# A nanobody on the helical face of a DUF222 protein

The surface this binder covers is built from two helical stretches and an adjoining loop, with small and hydrophobic side chains set among charged ones. It belongs to a DUF222 domain-containing protein from Pseudonocardiaceae, and the sequence shown may be just one domain of that protein. The binder is a nanobody of 115 residues, numbered sequentially along its chain rather than by an antibody scheme. All structures and binding outcomes here are computed predictions, not measurements.

Target sequence: MRTAHGPYAEWVSWLDAFARGEDLPSRHLTVVDEQLGPHMVGRLLDRLAAAFRARADRWTDTLRRHLDVGPLGTPTELAAILVAARGRLRPLTALAADPRLPEEVRTALSTALRDLTGQAQDSLEQAVRRRPGADRLIATVRENRLTAVPPPAPPMASPGAPPPPVGRRVIL

Starting nanobody: QVQLQESGGGLVQPGGSLRLSCAASGSISSIVIMGWYRQPPGKQREWVATIYASGRIHYADSVKGRFAISRDNAKNTVYLQMNDLKPEDTAVYYCNARQLYSQSWGQGTQVTVSS

Folding the sequences together gives this model.
């Protein structure tokens, strides 16, 4: 029986999940280098570009939905939406900086990410200018720029951190 | 958004040499890979050689030791030096450039190896 495992297949499987919005572990993925051969690297680049675009489209759609739910009534509510949106960039940022990818690929992904967030920032500033209280909303948007570095991920249970309360987590 | 122009093809005797050129223009700073492909008469296009922006180079087994790919960054040009040419090297040779989101092809240049 022939097994279809290999560095290319592992990357493609991970990229398919990434494109769907899943955040699977990636530590098993290999460095993209001459072991894949130039033909397979080219095919992997096609899959990578498609997956990155699909994930970026999901980010944009999620942001749009959050901004469309009724009025952006207060600067505090808008700020929370923008902070969450920046946090949802972490998977895209991580892939764009992944040292397993060729430098030219990382540069191209970083440029695409900058274009994505820049276009989103510009569209958002334009949209809030049409609203009552625009000055405060614009100030909020500029204080929480989508183009800024995403906030750190929340800590998970780690050495030195207090464990979550076990009995309380099970109460209902 | 990248334009490629090949040159240097022609008719050559077996054992002869040719040097192909591929001049790139447009959005060239984002190119990840450049390379050469060939399409023999009646066959599918096949990969020949690749050069990464980093300078890393790869060859198809059928041309290793006979062909050499190189790049002149000042001219934004990639070359394919073809030595010890054989009748089976007869093909239209295409230059290709890959950016992350797109790729570009040249128009092709004919190489004919014939007595």
């Amino acid at each position: 029986m022939r097994t279809a495992h290999g560095p290319y297949a592992e990357w493609v499987s991970w990229l398919d999940a990434f494109a769907r919005g899943e955040d699977l572990p990636s530590r098993h993925l290999t460095v993209v280098d001459e072991q894949l051969g130039p033909h397979m690297v080219g095919r992997l680049l096609d899959r990578l570009a498609a997956a990155f675009r699909a994930r970026a489209d999901r980010w944009t759609d999620t942001l749009r939905r959050h901004l469309d739910v009724g009025p952006l009534g207060t600067p505090t509510e808008l700020a929370a939406i923008l902070v969450a949106a920046r946090g949802r960039l972490r998977p895209l940022t991580a892939l764009a900086a992944d040292p397993r990818l060729p430098e030219e690929v990382r540069t191209a992904l970083s440029t695409a990410l900058r274009d994505l967030t820049g276009q989103a920032q510009d569209s958002l500033e334009q949209a809030v200018r049409r609203r009552p209280g625009a000055d405060r909303l614009i100030a909020t948007v500029r204080e929480n720029r989508l183009t800024a570095v995403p906030p750190p991920a929340p800590p998970m249970a780690s050495p030195g951190a207090p464990p979550p309360p076990v009995g309380r987590r099970v109460i209902l | 958004q990248v334009q490629l122009q090949e040159s240097g093809g022609g008719l050559v005797q077996p054992g002869g040499s040719l040097r192909l050129s591929c001049a790139a223009s447009g959005s060239i700073s984002s190119i990840v890979i450049m390379g050469w492909y060939r399409q023999p008469p009646g066959k599918q296009r096949e990969w020949v050689a690749t050069i990464y922006a980093s300078g890393r180079i790869h060859y198809a087994d059928s041309v290793k030791g006979r062909f050499a790919i190189s790049r002149d960054n000042a001219k934004n040009t990639v070359y394919l030096q073809m030595n010890d040419l054989k009748p089976e090297d007869t093909a239209v040779y295409y230059c290709n450039a890959r950016q992350l989101y797109s790729q570009s092809w040249g128009q092709g240049t004919q190489v004919t190896v014939s007595s």

At the outset, the binder's CDR3 loop spans both helical stretches. Its Leu100 and Tyr101 lie around the target's Ala49, Ala108, Leu109 and Ala112, while its Arg98 pairs with the target's Asp46. From CDR1, Val32 meets the target's Glu104 and Val105, and Ile33 meets its Leu45. CDR2 and the framework residue Trp47 cover the target's Pro38 region, and CDR2 also reaches its Glu104.

Each trial introduces mutations into the parent sequence, meaning the best design so far, and is compared with it. All mutations are in the binder.

## 1. Val32→Ile, Leu100→Phe, Tyr101→Phe

According to the prediction, these mutations make the binder little better or worse at holding the target. Ile32 keeps valine's contacts with the target's Glu104 and Val105. Phe100 occupies the leucine's site and extends to the target's Leu48 and Val105, while Phe101 adds its Arg53. The binder's Arg56 also gains a salt bridge to the target's Asp33. The added contacts bring no clear predicted benefit, and the starting design remains the parent sequence.

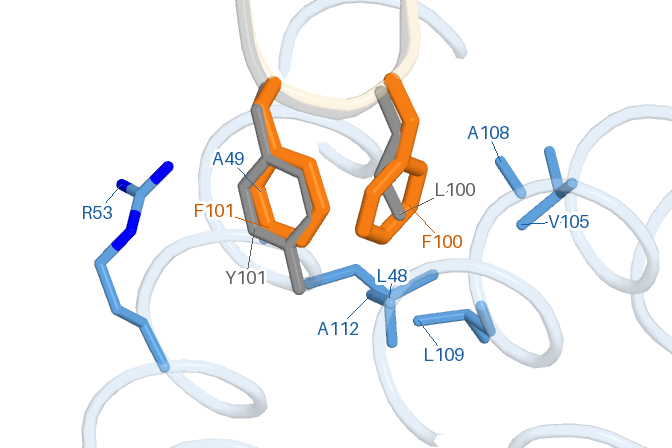
Leu100→Phe and Tyr101→Phe, with old side chains in gray, new ones in orange and target residues, including Leu48, Ala49, Arg53 and Leu109, in blue. Each close-up shows one of several predicted models, with close polar atoms joined by dashes; the text goes by what most predictions agree on, which may be fewer bonds.

## 2. Ala53→Lys, Arg98→Gln, Leu100→Trp

For this combination, predicted binding is much lower. The variant cannot be placed on the target with confidence, so only the former contacts offer clues. Neutral glutamine cannot reproduce Arg98's salt bridge to the target's Asp46, and tryptophan may be too bulky for Leu100's site. Lys53 in CDR2 could in principle pair with the target's Glu104, but nothing shows that it does. None of the mutations is kept.

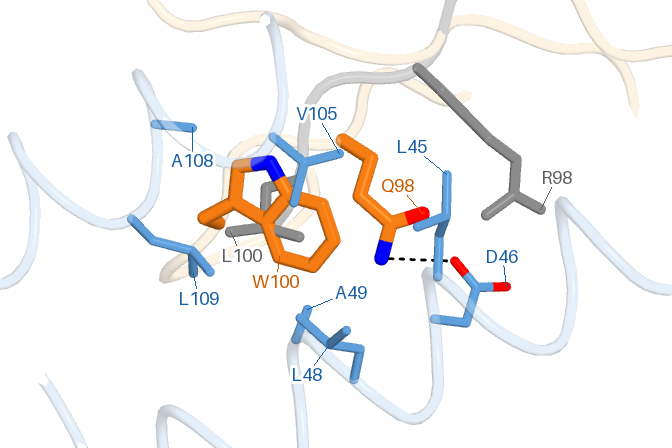
Leu100→Trp and Arg98→Gln beside the target's Leu45, Asp46, Ala49 and Leu109.

## 3. Arg56→Asn, Arg98→Gln, Leu100→Pro

On this prediction, these mutations would make binding weaker. The nanobody adopts a different pose, with Asn56 against the target's His28, Gln98 hydrogen-bonded to its Arg20 and Pro100 on its Val12. Arg56 only grazed the target before, so the likelier cause lies in CDR3, which loses a charge and a hydrophobic side chain while proline restricts its backbone. The parent sequence stands.

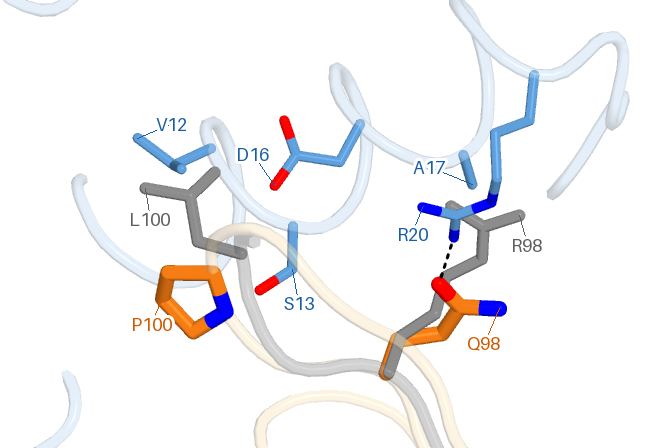
Leu100→Pro and Arg98→Gln, with the old binder laid onto the new pose near the target's Val12, Asp16 and Arg20.

## 4. Val32→Leu, Arg56→Phe, Leu100→Ile

Relative to the parent sequence, this set is likely to be highly detrimental to binding. No reliable pose emerges, although two of the substitutions look conservative. Isoleucine branches closer to the backbone than leucine and may fit poorly among the target's Ala49, Ala108 and Leu109. Leu32 could equally crowd the target's Glu104 and Val105, and Phe56 removes a charge beside its acidic loop. The effects cannot be separated, and the set is discarded.

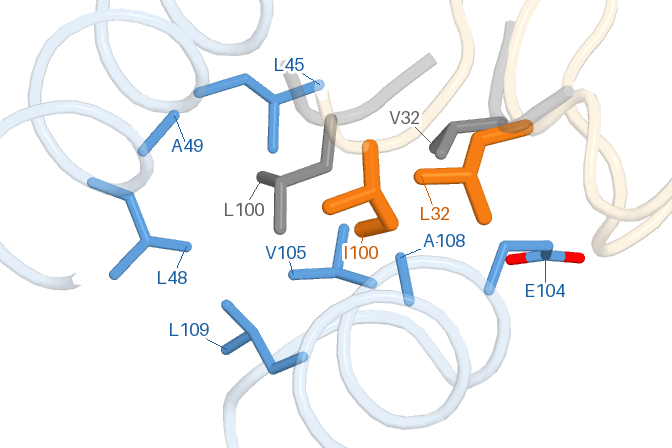
Leu100→Ile and Val32→Leu, with the variant laid onto the parent's pose by the target's Ala49, Glu104, Val105 and Leu109.

## 5. Ala53→Ser, Gln99→Val, Tyr101→Phe

Given these mutations, the model would expect greatly diminished binding. Again the binder has no well-defined position. Phe101 was accommodated in trial 1, which casts more suspicion on the other two changes. Ser53 adds a hydroxyl next to the target's Glu104, and Val99 replaces a CDR3 residue with no consistent target contact. Valine might alter the loop's shape, but the contacts do not explain the loss. The parent sequence is retained.

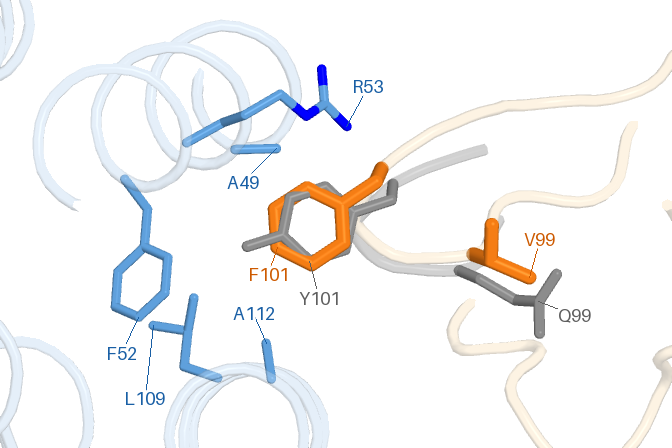
Tyr101→Phe and Gln99→Val near the target's Ala49, Phe52, Arg53 and Ala112.

## 6. Leu100→Ala

Leu100→Ala is evaluated alone, and the predicted effect on binding is strongly unfavorable. Leucine bridges the target's Ala49 on one helix and its Ala108 and Leu109 on the other; with alanine, no dependable pose is found. A methyl group presumably cannot fill this hydrophobic space. This single change marks position 100 as an anchor, and leucine stays.

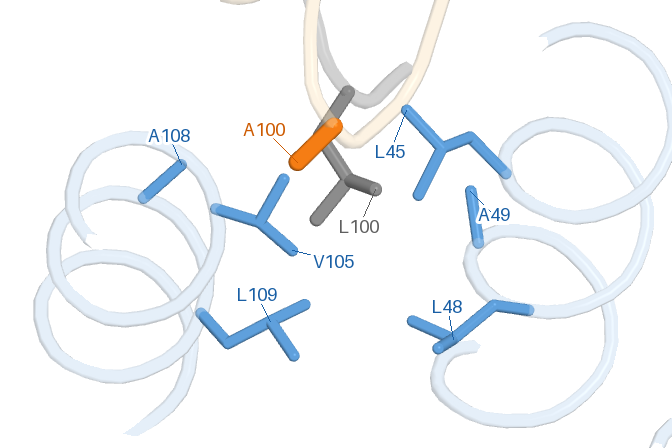
Leu100→Ala among the target's Leu45, Leu48, Ala49, Val105, Ala108 and Leu109.

## 7. Ala53→Leu

According to the prediction, Ala53→Leu makes the binder worse at holding the target. Both side chains rest against the target's Glu104, so the contacts alone give no reason. One possibility is that a larger nonpolar group shields the carboxylate from water without offering it a polar partner. Alanine is retained.

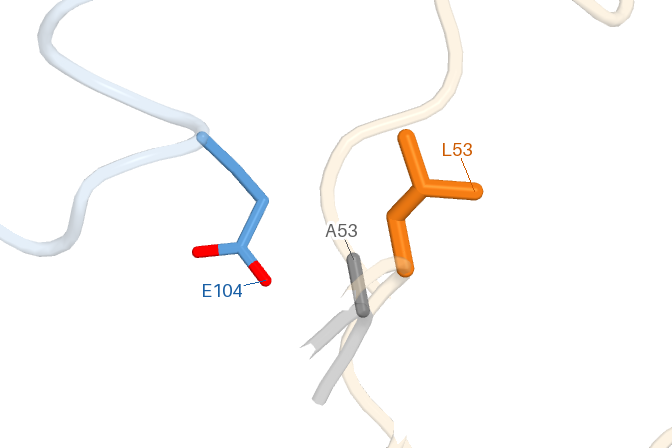
Ala53→Leu next to the target's Glu104.

## 8. Ile33→Leu, Tyr52→Phe, Tyr101→Phe

For these mutations, predicted binding is much higher. In CDR1, residue 33 shifts from the target's Leu45 to its Val41. In CDR2, Phe52 keeps the target's Val41 and adds its Asp33 and Pro38. In CDR3, Phe101 keeps the target's Ala49 and Ala112 and adds its Arg53 and Ala108.

Unmutated residues adjust too. Arg56 hydrogen-bonds to the backbone of the target's Asp33, Arg98 moves its packing from the target's Gly42 to Leu45, and Leu100 reaches the target's Val105, while Val32 leaves the target's Glu104. Removing two tyrosine hydroxyls may let the rings settle more closely on nonpolar surface, though no single mutation can take the credit. This variant becomes the parent sequence.

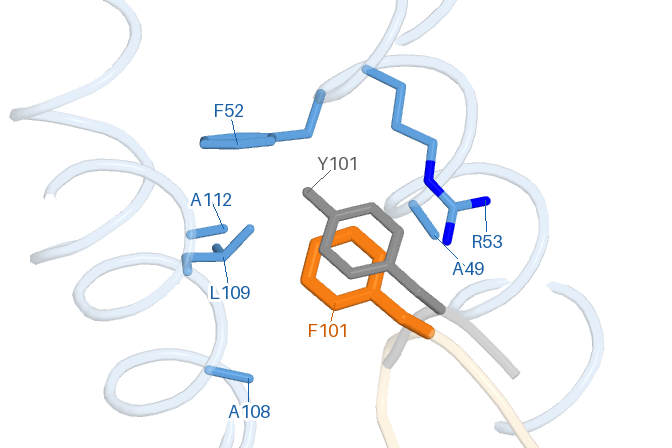
Tyr101→Phe beside the target's Ala49, Phe52, Arg53, Ala108 and Ala112.

## 9. Ser29→Ile, Thr50→Ser

On this prediction, the pair would make binding stronger. Ile29 in CDR1 only brushes the target's Glu104, as serine did, and now also its Thr107. Ser50 in CDR2 stays on the target's Pro38, which the binder's Leu33 now reaches as well. Removing threonine's methyl group may make room around the proline, but a contribution from Ile29 cannot be excluded. Both mutations are carried forward.

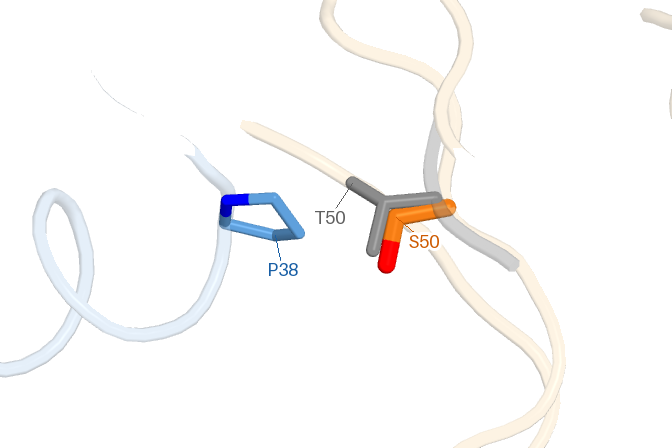
Thr50→Ser against the target's Pro38.

## 10. Ser50→Ala, Phe101→Leu

Compared with the parent sequence, this pair is likely to be very detrimental to binding. Ala50 still meets the target's Pro38, but Leu101 gives up the ring's contacts with the target's Arg53, Ala108 and Ala112 and scarcely reaches its Ala49. The binder's Phe52 loses the target's Pro38, Leu100 loses the target's Leu48, and Arg98 loses its hydrogen bond to the target's Gly42 backbone, though it now packs there. Arg56 gains the target's Glu34. The missing ring is the more plausible cause, and neither mutation is kept.

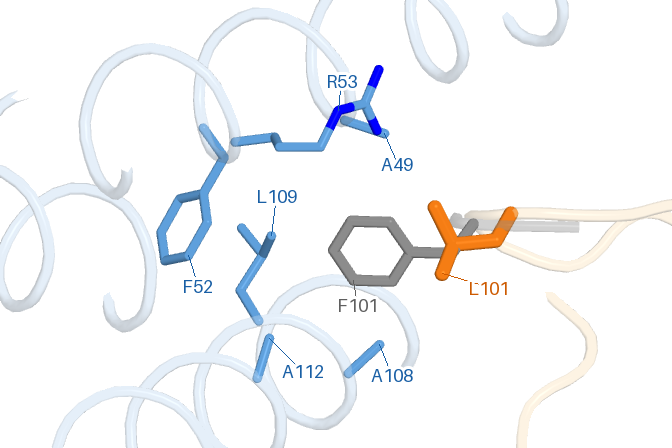
Phe101→Leu near the target's Ala49, Arg53, Ala108 and Ala112.

## 11. Leu33→Phe

Given Leu33→Phe, the model would expect improved binding. Like leucine, phenylalanine lies on the target's Pro38, and an aromatic face is often a good partner for a proline ring. CDR2 shifts as well: the binder's Phe52 and Arg56 release the target's Asp33, while Arg56 gains the target's Glu34 and His58 its Gly37. The benefit belongs to this mutation and may reflect a closer fit around the proline. The variant becomes the parent sequence.

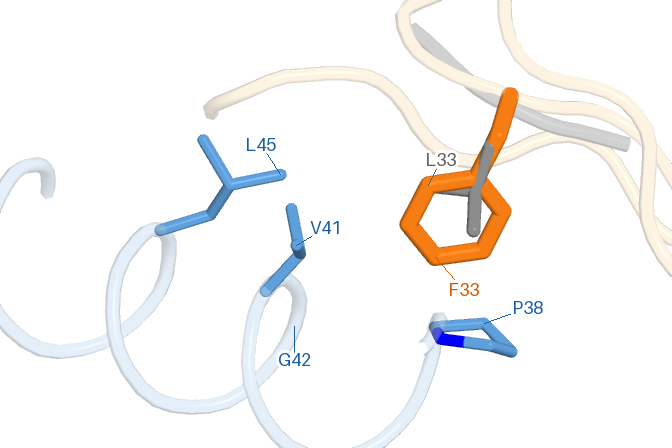
Leu33→Phe by the target's Pro38, Val41, Gly42 and Leu45.

## 12. Ser30→His, Phe101→Leu

These two mutations are evaluated together, and the predicted effect on binding is sharply unfavorable. His30 in CDR1 meets the target's Thr107, whereas serine only skimmed the target. Leu101 again makes only a faint contact with the target's Ala49, forfeiting the ring's broad packing and a backbone hydrogen bond to the target's Arg53. The binder's Leu100 also loses the target's Val105, while Arg98 regains packing on the target's Gly42. The same retreat in two different pairings suggests that position 101 needs an aromatic ring. The parent sequence is unchanged.

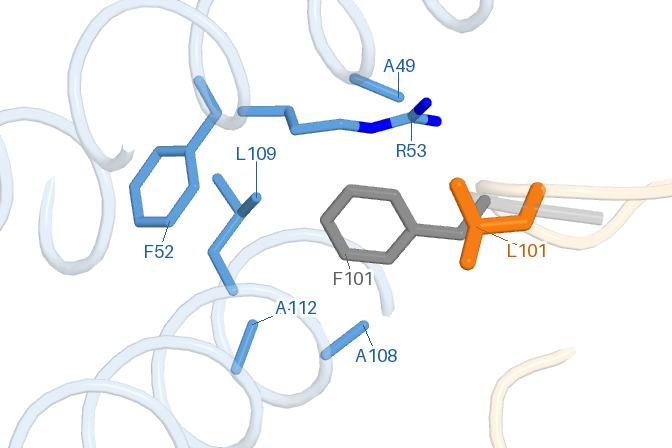
Phe101→Leu with the target's Ala49, Phe52, Arg53, Leu109 and Ala112.

## 13. Ser30→Asp, Ala53→Arg

According to the prediction, these mutations leave the binder about as good at holding the target. Asp30 settles against the target's Ala108, and the binder's new Arg53 forms a salt bridge with the target's Glu104. Unlike leucine in trial 7, arginine offers that carboxylate a partner. An exposed ion pair often gains little over solvation by water, however, and Asp30 might offset any benefit. The pair is not adopted.

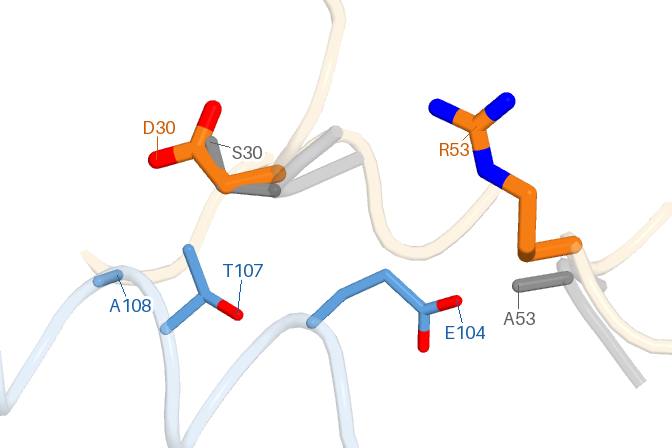
Ser30→Asp and Ala53→Arg near the target's Glu104, Thr107 and Ala108.

## 14. Val32→Thr

For Val32→Thr, predicted binding is essentially steady. In this parent sequence Val32 rests on the target's Leu45, and threonine does the same. The two have similar branched shapes, so the site appears to accept a hydroxyl in place of a methyl group. Valine stays.

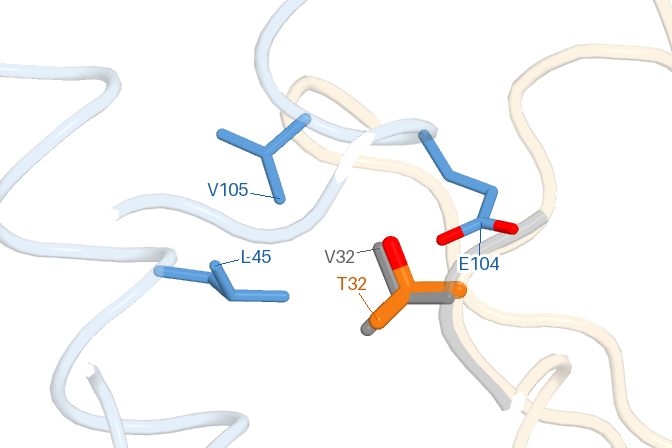
Val32→Thr beside the target's Leu45, Glu104 and Val105.

## 15. Ser50→Leu, Arg98→Tyr, Leu100→Arg

On this prediction, these mutations would make binding far weaker. No credible pose remains. Arg100 brings a charge to the hydrophobic anchor position, Tyr98 cannot form the salt bridge to the target's Asp46, and Leu50 may crowd the target's Pro38. Any of these could be responsible, and all are discarded.

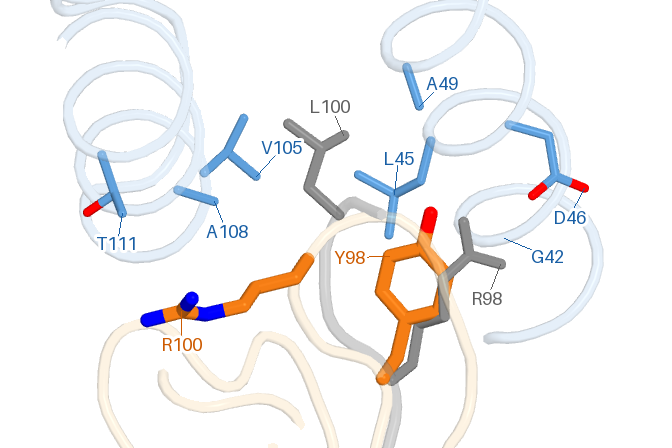
Leu100→Arg and Arg98→Tyr, with the variant laid onto the parent's pose by the target's Gly42, Asp46, Ala49 and Val105.

## 16. Ile29→Ser, Phe52→Tyr

Against the parent sequence, these two reversions are likely to be severely detrimental to binding. Ser29 gives up only a light touch on the target's Thr107. Tyr52 keeps the target's Val41 but loses its Gly37 and Pro38, and the binder's His58 also leaves Gly37. The hydroxyl may keep the ring from nestling against this turn, in keeping with trial 8, although position 52 is never changed alone. The parent sequence is kept.

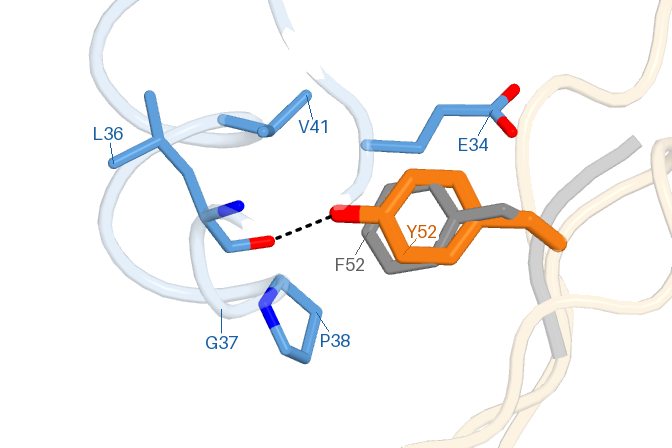
Phe52→Tyr near the target's Glu34, Gly37, Pro38 and Val41.

## What the target asks of a binder

The best design is the one from trial 11, carrying Ser29→Ile, Ile33→Phe, Thr50→Ser, Tyr52→Phe and Tyr101→Phe. It is predicted to bind far better than the starting nanobody, with a confidently modelled interface.

Final nanobody: QVQLQESGGGLVQPGGSLRLSCAASGSIISIVFMGWYRQPPGKQREWVASIFASGRIHYADSVKGRFAISRDNAKNTVYLQMNDLKPEDTAVYYCNARQLFSQSWGQGTQVTVSS

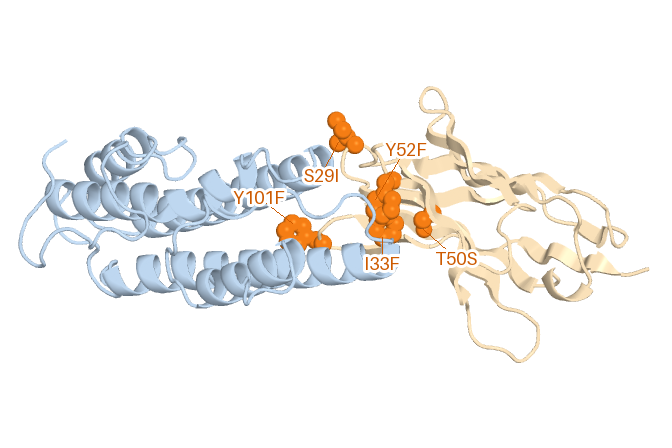
The whole final complex, with the target in pale blue, the binder in pale orange and side chains that differ from the start as orange spheres.

The predictions favor hydrophobic packing in two places. Between the helices, the binder's Leu100 fills the site lined by the target's Leu45, Leu48, Ala49, Val105, Ala108 and Leu109, and its Phe101 spreads toward the target's Phe52, Arg53 and Ala112. Position 100 appears to need a substantial nonpolar side chain, with phenylalanine tolerated in one combination, and position 101 an aromatic one. Around the target's Pro38, the favored arrangement is phenylalanine at binder positions 33 and 52 and a small serine at 50, alongside Trp47 and His58.

Between these patches, the binder's Arg98 pairs with the target's Asp46 and hydrogen-bonds to its Gly42 backbone. It seems worth preserving, although every replacement came with a change at position 100. Binder position 32 accepts threonine, and an added salt bridge to the target's Glu104 brings no evident gain.

The predictions argue most directly against alanine at binder position 100 and leucine at 53. On evidence from combined mutations, they also disfavor leucine at 101, tyrosine at 52, and isoleucine, proline, tryptophan or arginine at 100.